# Interface mutations in a minibinder against a TrpR-like protein

The starting design was a 64-residue minibinder, modelled with its two helices lying across a mostly helical face of the TrpR-like protein YerC/YecD from Candidatus Berkelbacteria. All structures and binding effects described here were computed, not measured.

Target: MRKIANRWDAEKMDSQFGVLVKLFSECREEKEHKALLSTLLTSSEKAAIAQRLEIIRRLKKGEIYADICLAMGVSSTTITRSLDLYHKNGEHNATFNKLLMDFKYEPRQPKIKSTYRDPQQQNTAGGVREFLRQEARIKKKSSN

Starting design: SDGYSDEEVYDLMKGAAARASKLMTYAKRAKSPEHHEFYVRLTGNSRRQAQALLNEYNRRRRAQ

Folding the sequences together gives this model.
Amino acid sequence: MRKIANRWDAEKMDSQFGVLVKLFSECREEKEHKALLSTLLTSSEKAAIAQRLEIIRRLKKGEIYADICLAMGVSSTTITRSLDLYHKNGEHNATFNKLLMDFKYEPRQPKIKSTYRDPQQQNTAGGVREFLRQEARIKKKSSN
Amino acid sequence: SDGYSDEEVYDLMKGAAARASKLMTYAKRAKSPEHHEFYVRLTGNSRRQAQALLNEYNRRRRAQ
């Protein structure tokens, strides 16, 4: 049995999102954009969008998956999903890429020492065992 | 305490290898040198992770 969502077509989705695009086009000040986003998005949804942006930012700065997993408490699958969206929709958007890299967002301090992010440690038995232990913690945290 | 089973380690290896294959496809399709290099770097990192996981899997099997 197909879900009702599988019967939407691209024209219907475009029409429904067109209102949102028009609302953004009418905002002139940062406070108006913030008010619109706070009206439409839950705290959880805003956090997910912010997480997606930070994942792409870290990847473009040269961080590897293991470092991002440790720093942000996200799975490798979450990173891949964020990157897939960027590849599909974002990589050719010059304005997005410039603003994302120029934005003065300070990343949170990692809770785990940087030595666990050394790619050389992932290529040793000790480094792999530490990586697997940290992935298990992230897996357990995500299921809570 | 909490760890990964041998099968789970192998599954993580397969995931990293599949990710590397996808990223190589993205690199081959890249239209700028910047994005090509970006995806090649990510491919290499994912291949190294997959190899490390395979080595750990093989180590566990030899220990049995």

Near the turn between its helices, the binder met target Leu59, Lys60 and the helix spanning Leu83 to Glu91. Its middle crossed target Ile64 and Tyr65, and both its ends lay against the target's Val128 to Lys140 segment. Each variant was made from, and compared with, the best design so far, called the parent. All mutations were in the binder.

1. Tyr26 to Ile was combined with Phe38 to Ile. Tyr26 had hydrogen-bonded to target Asp84 and rested against His87, while Phe38 had sat among target Leu59, Lys60, Leu83 and Tyr86. Predicted binding with this pair worsened sharply. The variant could not be placed reliably on the target. Isoleucine may have been a poor substitute for either aromatic ring, or both.

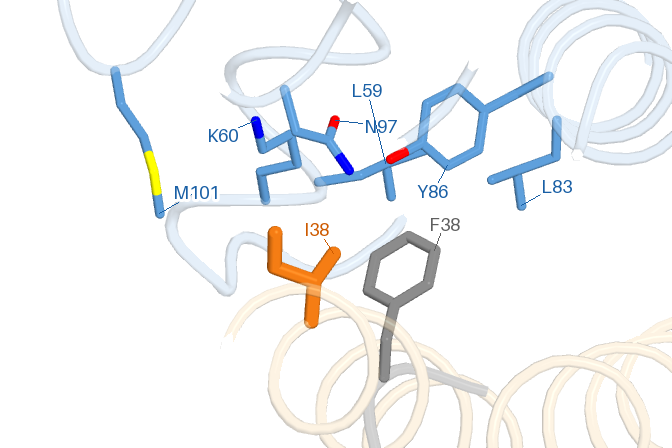
Phe38 to Ile, with the old side chain in gray, the new in orange, and target residues including Leu59, Lys60, Leu83 and Tyr86 in blue. In every panel, a dashed line is a polar contact in that particular model; the discussion ignores those that don't recur across predictions.

2. Glu34 to Asp shortened a second-helix side chain that had grazed target Lys60. This variant was predicted to bind about as well as the parent and was not kept. Asp34 found no stable partner, although binder Val9 gained contact with target Leu132. The glancing lysine contact probably contributed little.

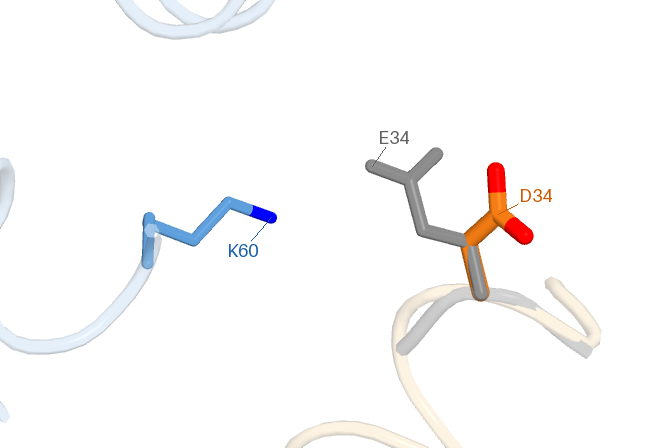
Glu34 to Asp beside target Lys60.

3. Tyr26 to His and Asn45 to Leu changed one residue in each helix. Tyr26 had engaged target Asp84 and His87, and Asn45 had leaned on target Ile64. For this variant, binding was expected to be weaker than the parent's. No dependable model of the complex emerged, so contacts could not explain the decline.

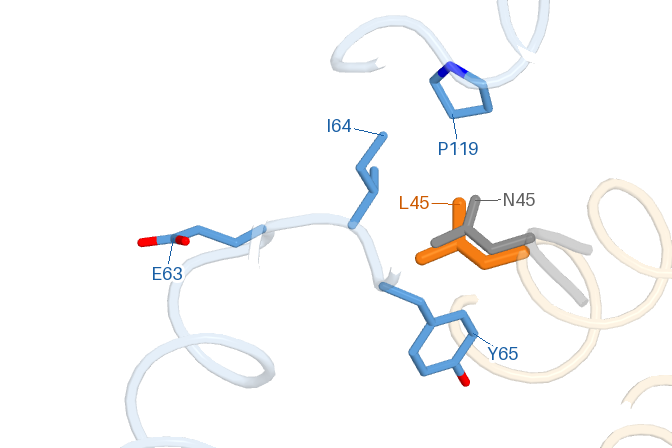
Asn45 to Leu near target Glu63, Ile64, Tyr65 and Pro119.

4. His35 to Asp was paired with Arg48 to Val, both in the second helix. His35 had hydrogen-bonded to target Tyr86 and touched Glu91, whereas Arg48 had only brushed target Asn123. Predicted binding with these mutations improved, and the variant became the parent. Asp35 kept the Tyr86 bond and added one to target Asn93, and binder Glu34 gained one to target Asn97. Val48 remained peripheral. The reorganized polar network plausibly helped, though neither mutation was tested alone.

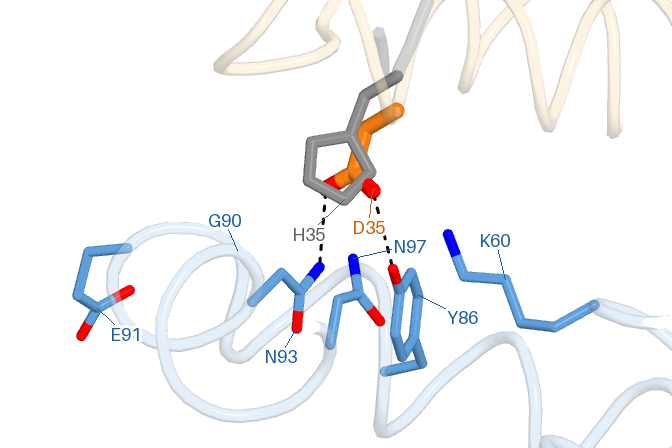
His35 to Asp among target Lys60, Tyr86, Glu91, Asn93 and Asn97.

5. Ala52 to Asp added a charge to the second helix, where alanine had skimmed target Gln122, Asn123 and Val128. The variant was computed to bind about the same, and the parent stood. Asp52 lay against Val128 but formed no salt bridge or hydrogen bond, which may explain the lack of gain.

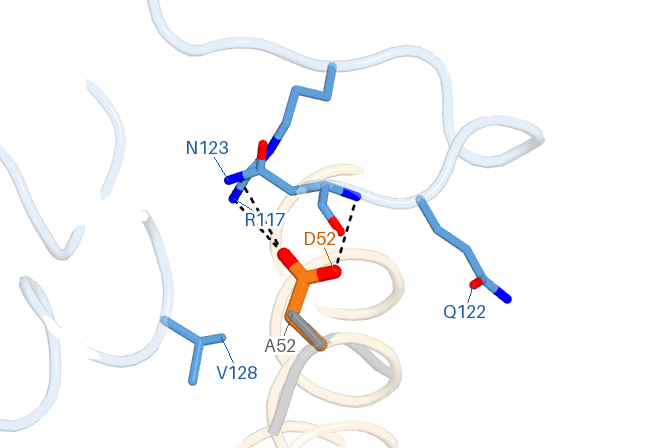
Ala52 to Asp near target Arg117, Gln122, Asn123 and Val128.

6. Val48 to Ala trimmed a side chain in faint contact with target Pro119 and Asn123. For this variant, expected binding was on par with the parent's, and valine was retained. Ala48 made similarly faint contact with target Gln122 and Asn123, suggesting that this position bore little load.

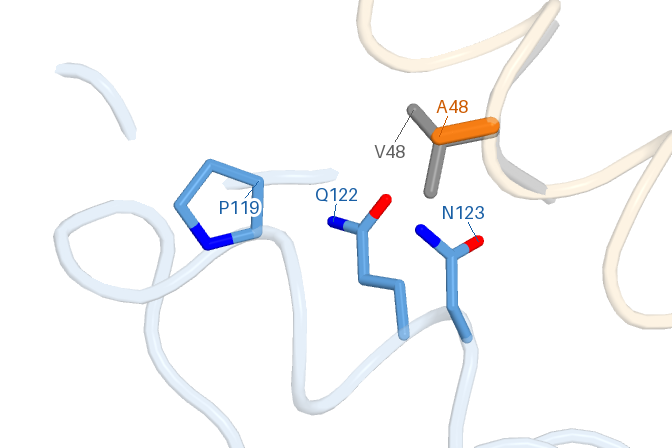
Val48 to Ala near target Pro119, Gln122 and Asn123.

7. Arg19 to Tyr, in the first helix, accompanied Asn45 to Leu. Arg19 had rested on target Tyr65, and Asn45 on target Ile64 and Pro119. Modelled binding with the pair worsened. Tyr19 reached target Ile64, Tyr65, Ile79 and Leu83, and Leu45 stayed on Ile64. However, the binder shifted, and its Glu34 lost hold of target Lys60 and Asn97. The added hydrophobic contact may have come at the expense of the overall fit.

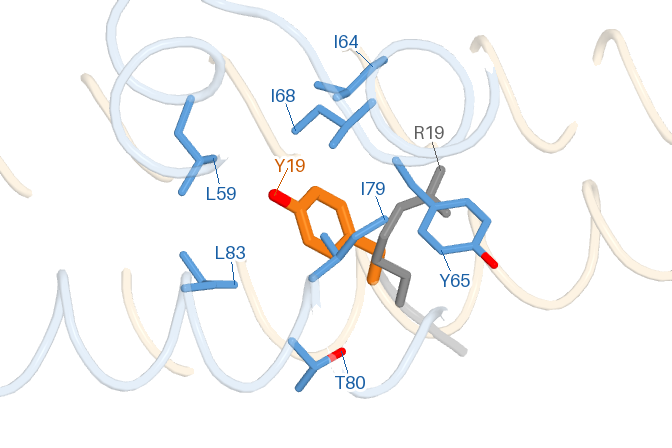
Arg19 to Tyr among target Ile64, Tyr65, Ile79 and Leu83.

8. Glu34 to Asn was combined with Leu53 to Met. Glu34 had formed a salt bridge with target Lys60 and a hydrogen bond with Asn97, while Leu53, late in the second helix, had grazed target Phe131 and Leu132. The variant was predicted to bind much like the parent and was not adopted. Asn34 hydrogen-bonded to Lys60, and Met53 settled against target Val128. Either the salt bridge was dispensable or the two changes offset each other.

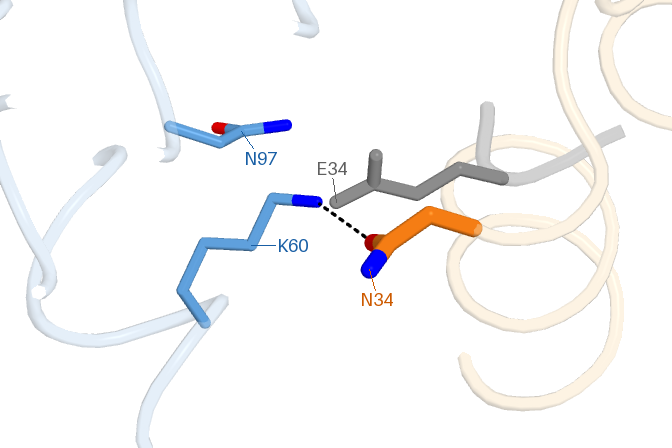
Glu34 to Asn beside target Lys60 and Asn97.

9. Tyr39 to Glu and Glu56 to Met both altered the second helix. Tyr39 had lain against target Tyr86 and His87, hydrogen-bonding to the latter, and Glu56 had touched target Val128. For this variant, binding was expected to be weaker than the parent's. Glu39 kept the His87 bond but lost Tyr86, and Met56 touched target Val128 and Arg129. Binder Tyr26 and Glu34 also lost their polar contacts. Removing the ring may have loosened this patch, although Met56 could have contributed.

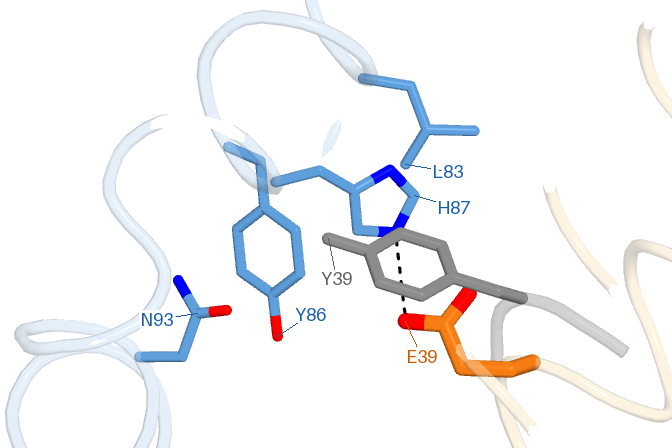
Tyr39 to Glu near target Leu83, Tyr86, His87 and Asn93.

10. Glu8 to Ala was paired with Tyr39 to Gln. Glu8, in the first helix, had formed a salt bridge with target Lys139, and Tyr39 had engaged target Tyr86 and His87. Predicted binding with these mutations worsened greatly, and no reliable placement was found. Losing a charge pair and an aromatic ring may have weakened two distant patches at once, but their shares could not be separated.

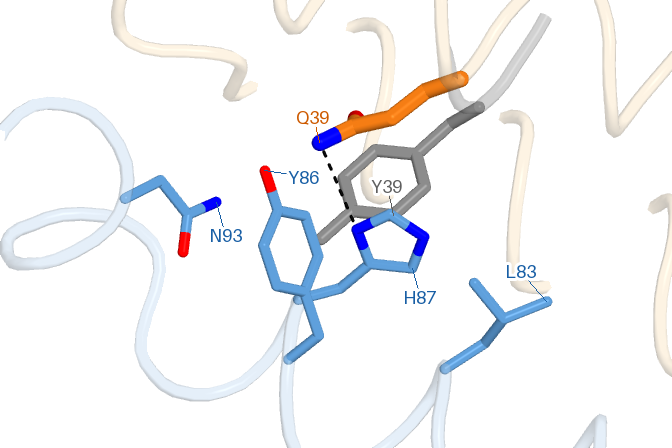
Tyr39 to Gln near target Leu83, Tyr86, His87 and Asn93.

11. Leu12 to Tyr and Arg29 to Asn changed first-helix residues that had only brushed target Leu132 and His87, respectively. This variant was predicted to bind better and became the parent. Tyr12 lay against target Leu132 and Glu135, while Asn29 stayed marginal. Binder Asp35 gained a salt bridge with target Lys60, and binder Tyr4 exchanged target Glu135 for Arg133. The gain could have come from the ring, the removal of the arginine, or these adjustments elsewhere.

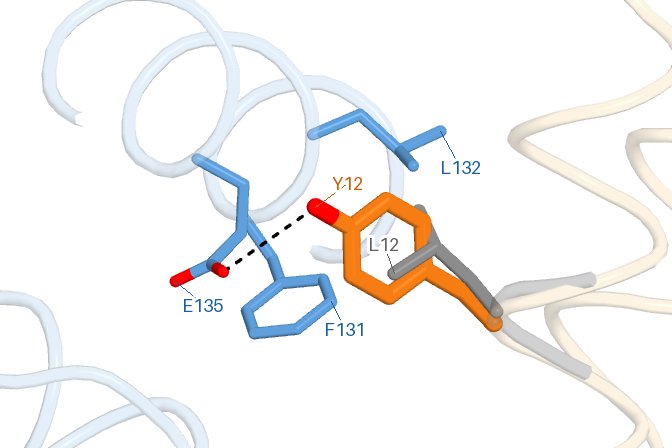
Leu12 to Tyr beside target Phe131, Leu132 and Glu135.

12. Tyr12 to Asn accompanied Gln49 to Arg. Tyr12 had covered target Leu132 and Glu135, and Gln49, midway along the second helix, had skimmed target Tyr65, Ala66, Asn123 and Phe131. For this variant, expected binding matched that of the parent, which was retained. Asn12 made no lasting contact and binder Glu8 lost its salt bridge, but Arg49 hydrogen-bonded to target Asn123 and the Gln122 backbone. Either these bonds compensated or the lost contacts mattered little.

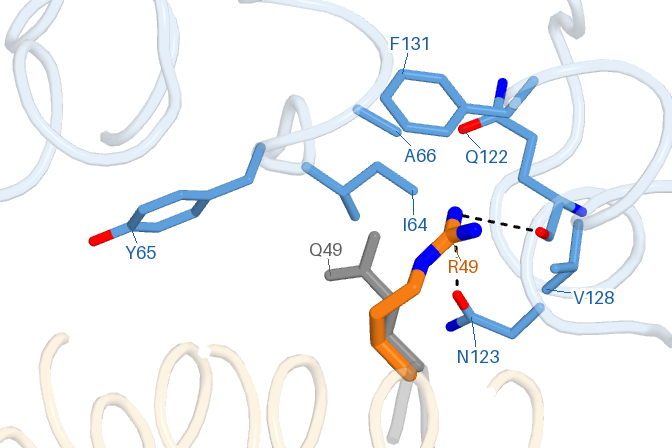
Gln49 to Arg among target Tyr65, Ala66, Gln122, Asn123 and Phe131.

13. Phe38 to Ser was combined with Glu56 to Asp. Phe38 had occupied the pocket of target Leu59, Lys60, Leu83 and Tyr86, and Glu56 had touched target Val128 and paired with Arg129. Computed binding with these mutations worsened markedly. Asp56 preserved the Val128 contact and the salt bridge, whereas Ser38 made no consistent contact. The emptied pocket was therefore the likelier cause, though it was not tested separately.

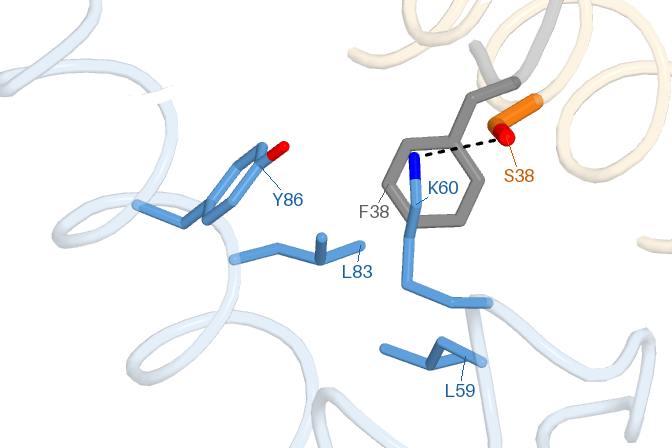
Phe38 to Ser among target Leu59, Lys60, Leu83 and Tyr86.

14. Gln49 to Glu replaced an amide that had lightly touched target Tyr65, Ala66, Asn123 and Phe131 with a carboxylate of similar size. The variant was predicted to bind better and became the parent. Glu49 nestled against target Ile64 and Tyr65 and hydrogen-bonded to the backbone of Tyr65 and Ala66. These two residues began a target helix, where free backbone NH groups and a partial positive charge probably suited glutamate better than glutamine or arginine.

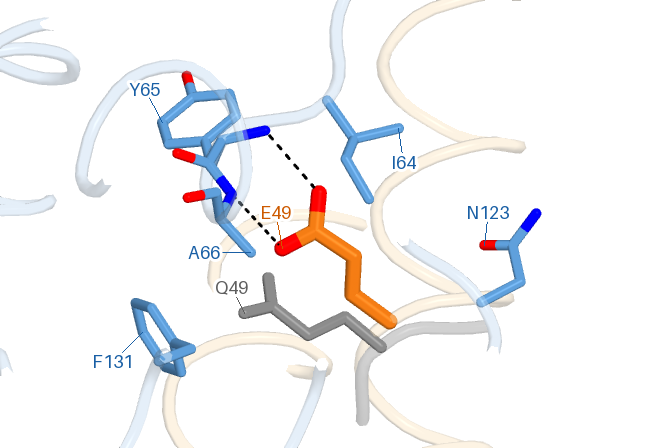
Gln49 to Glu beside target Ile64, Tyr65 and Ala66.

15. Lys31 to Met was paired with Phe38 to Tyr. Lys31, in the loop between the helices, had rested on target Gly90, and Phe38 had filled the pocket beside target Leu59 and Leu83. For this variant, binding was expected to be weaker than the parent's. Met31 touched target Gly90 and Glu91, and Tyr38 kept the same pocket neighbors, but binder Asp35 lost its salt bridge with target Lys60. A hydroxyl in a largely nonpolar pocket may have been costly, as may losing a positive charge near Glu91.

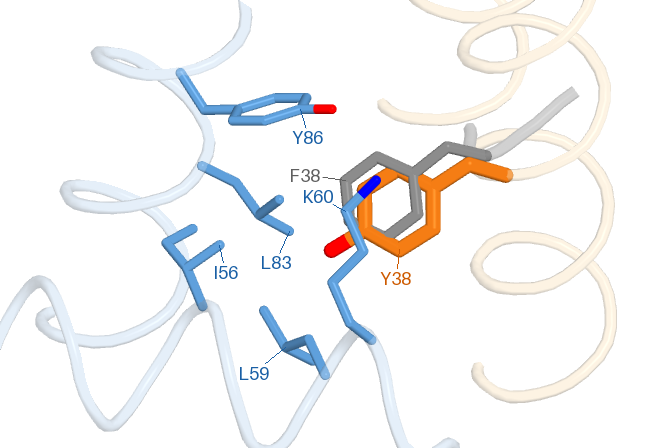
Phe38 to Tyr among target Ile56, Leu59, Lys60, Leu83 and Tyr86.

16. Lys31 to Glu and Phe38 to Glu replaced the residues facing target Gly90 and the same pocket, respectively. This variant was predicted to bind far worse and could not be positioned with confidence. Burying a carboxylate between leucines was probably unfavorable, and binder Glu31 may also have repelled target Glu91.

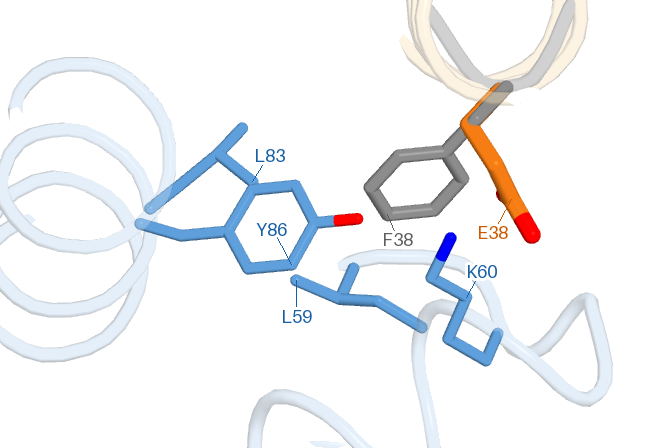
Phe38 to Glu, with the variant laid onto the parent's pose, among target Leu59, Lys60, Leu83 and Tyr86.

The best design overall was variant 14, which carried Leu12 to Tyr, Arg29 to Asn, His35 to Asp, Arg48 to Val and Gln49 to Glu. It was predicted to bind far better than the starting design, through a confidently modelled interface.

Final design: SDGYSDEEVYDYMKGAAARASKLMTYAKNAKSPEDHEFYVRLTGNSRVEAQALLNEYNRRRRAQ

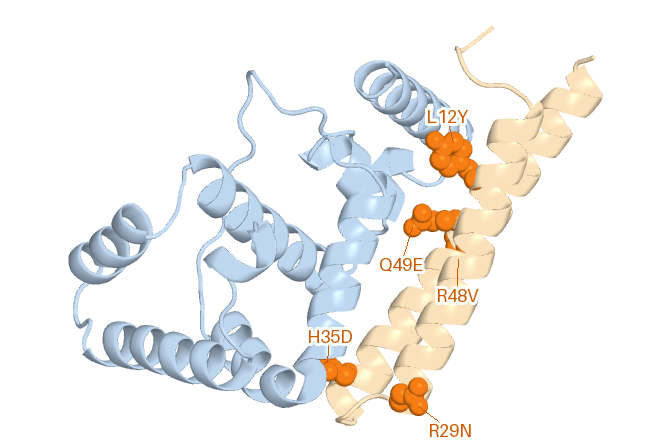
The final complex, with the target in pale blue, the binder in pale orange, and side chains that differ from the start as orange spheres.

The predictions favored an aromatic core on the binder, with Phe38 in the pocket of target Leu59, Lys60, Leu83 and Tyr86, and Tyr26 and Tyr39 against the target helix bearing His87. Around this core they favored acidic side chains with defined partners: binder Glu49 at the backbone of target Tyr65 and Ala66, the only gain traced to a single mutation, and binder Asp35 among target Lys60, Tyr86 and Asn93. Binder Tyr12 extended the packing on target Leu132, though its own contribution was unresolved, and binder positions 34, 48, 52 and 53 tolerated the substitutions tried. The predictions argued against replacing any of the core aromatics, even Phe38 with tyrosine, and against leucine at binder position 45, although each of those changes was tested only alongside a second mutation.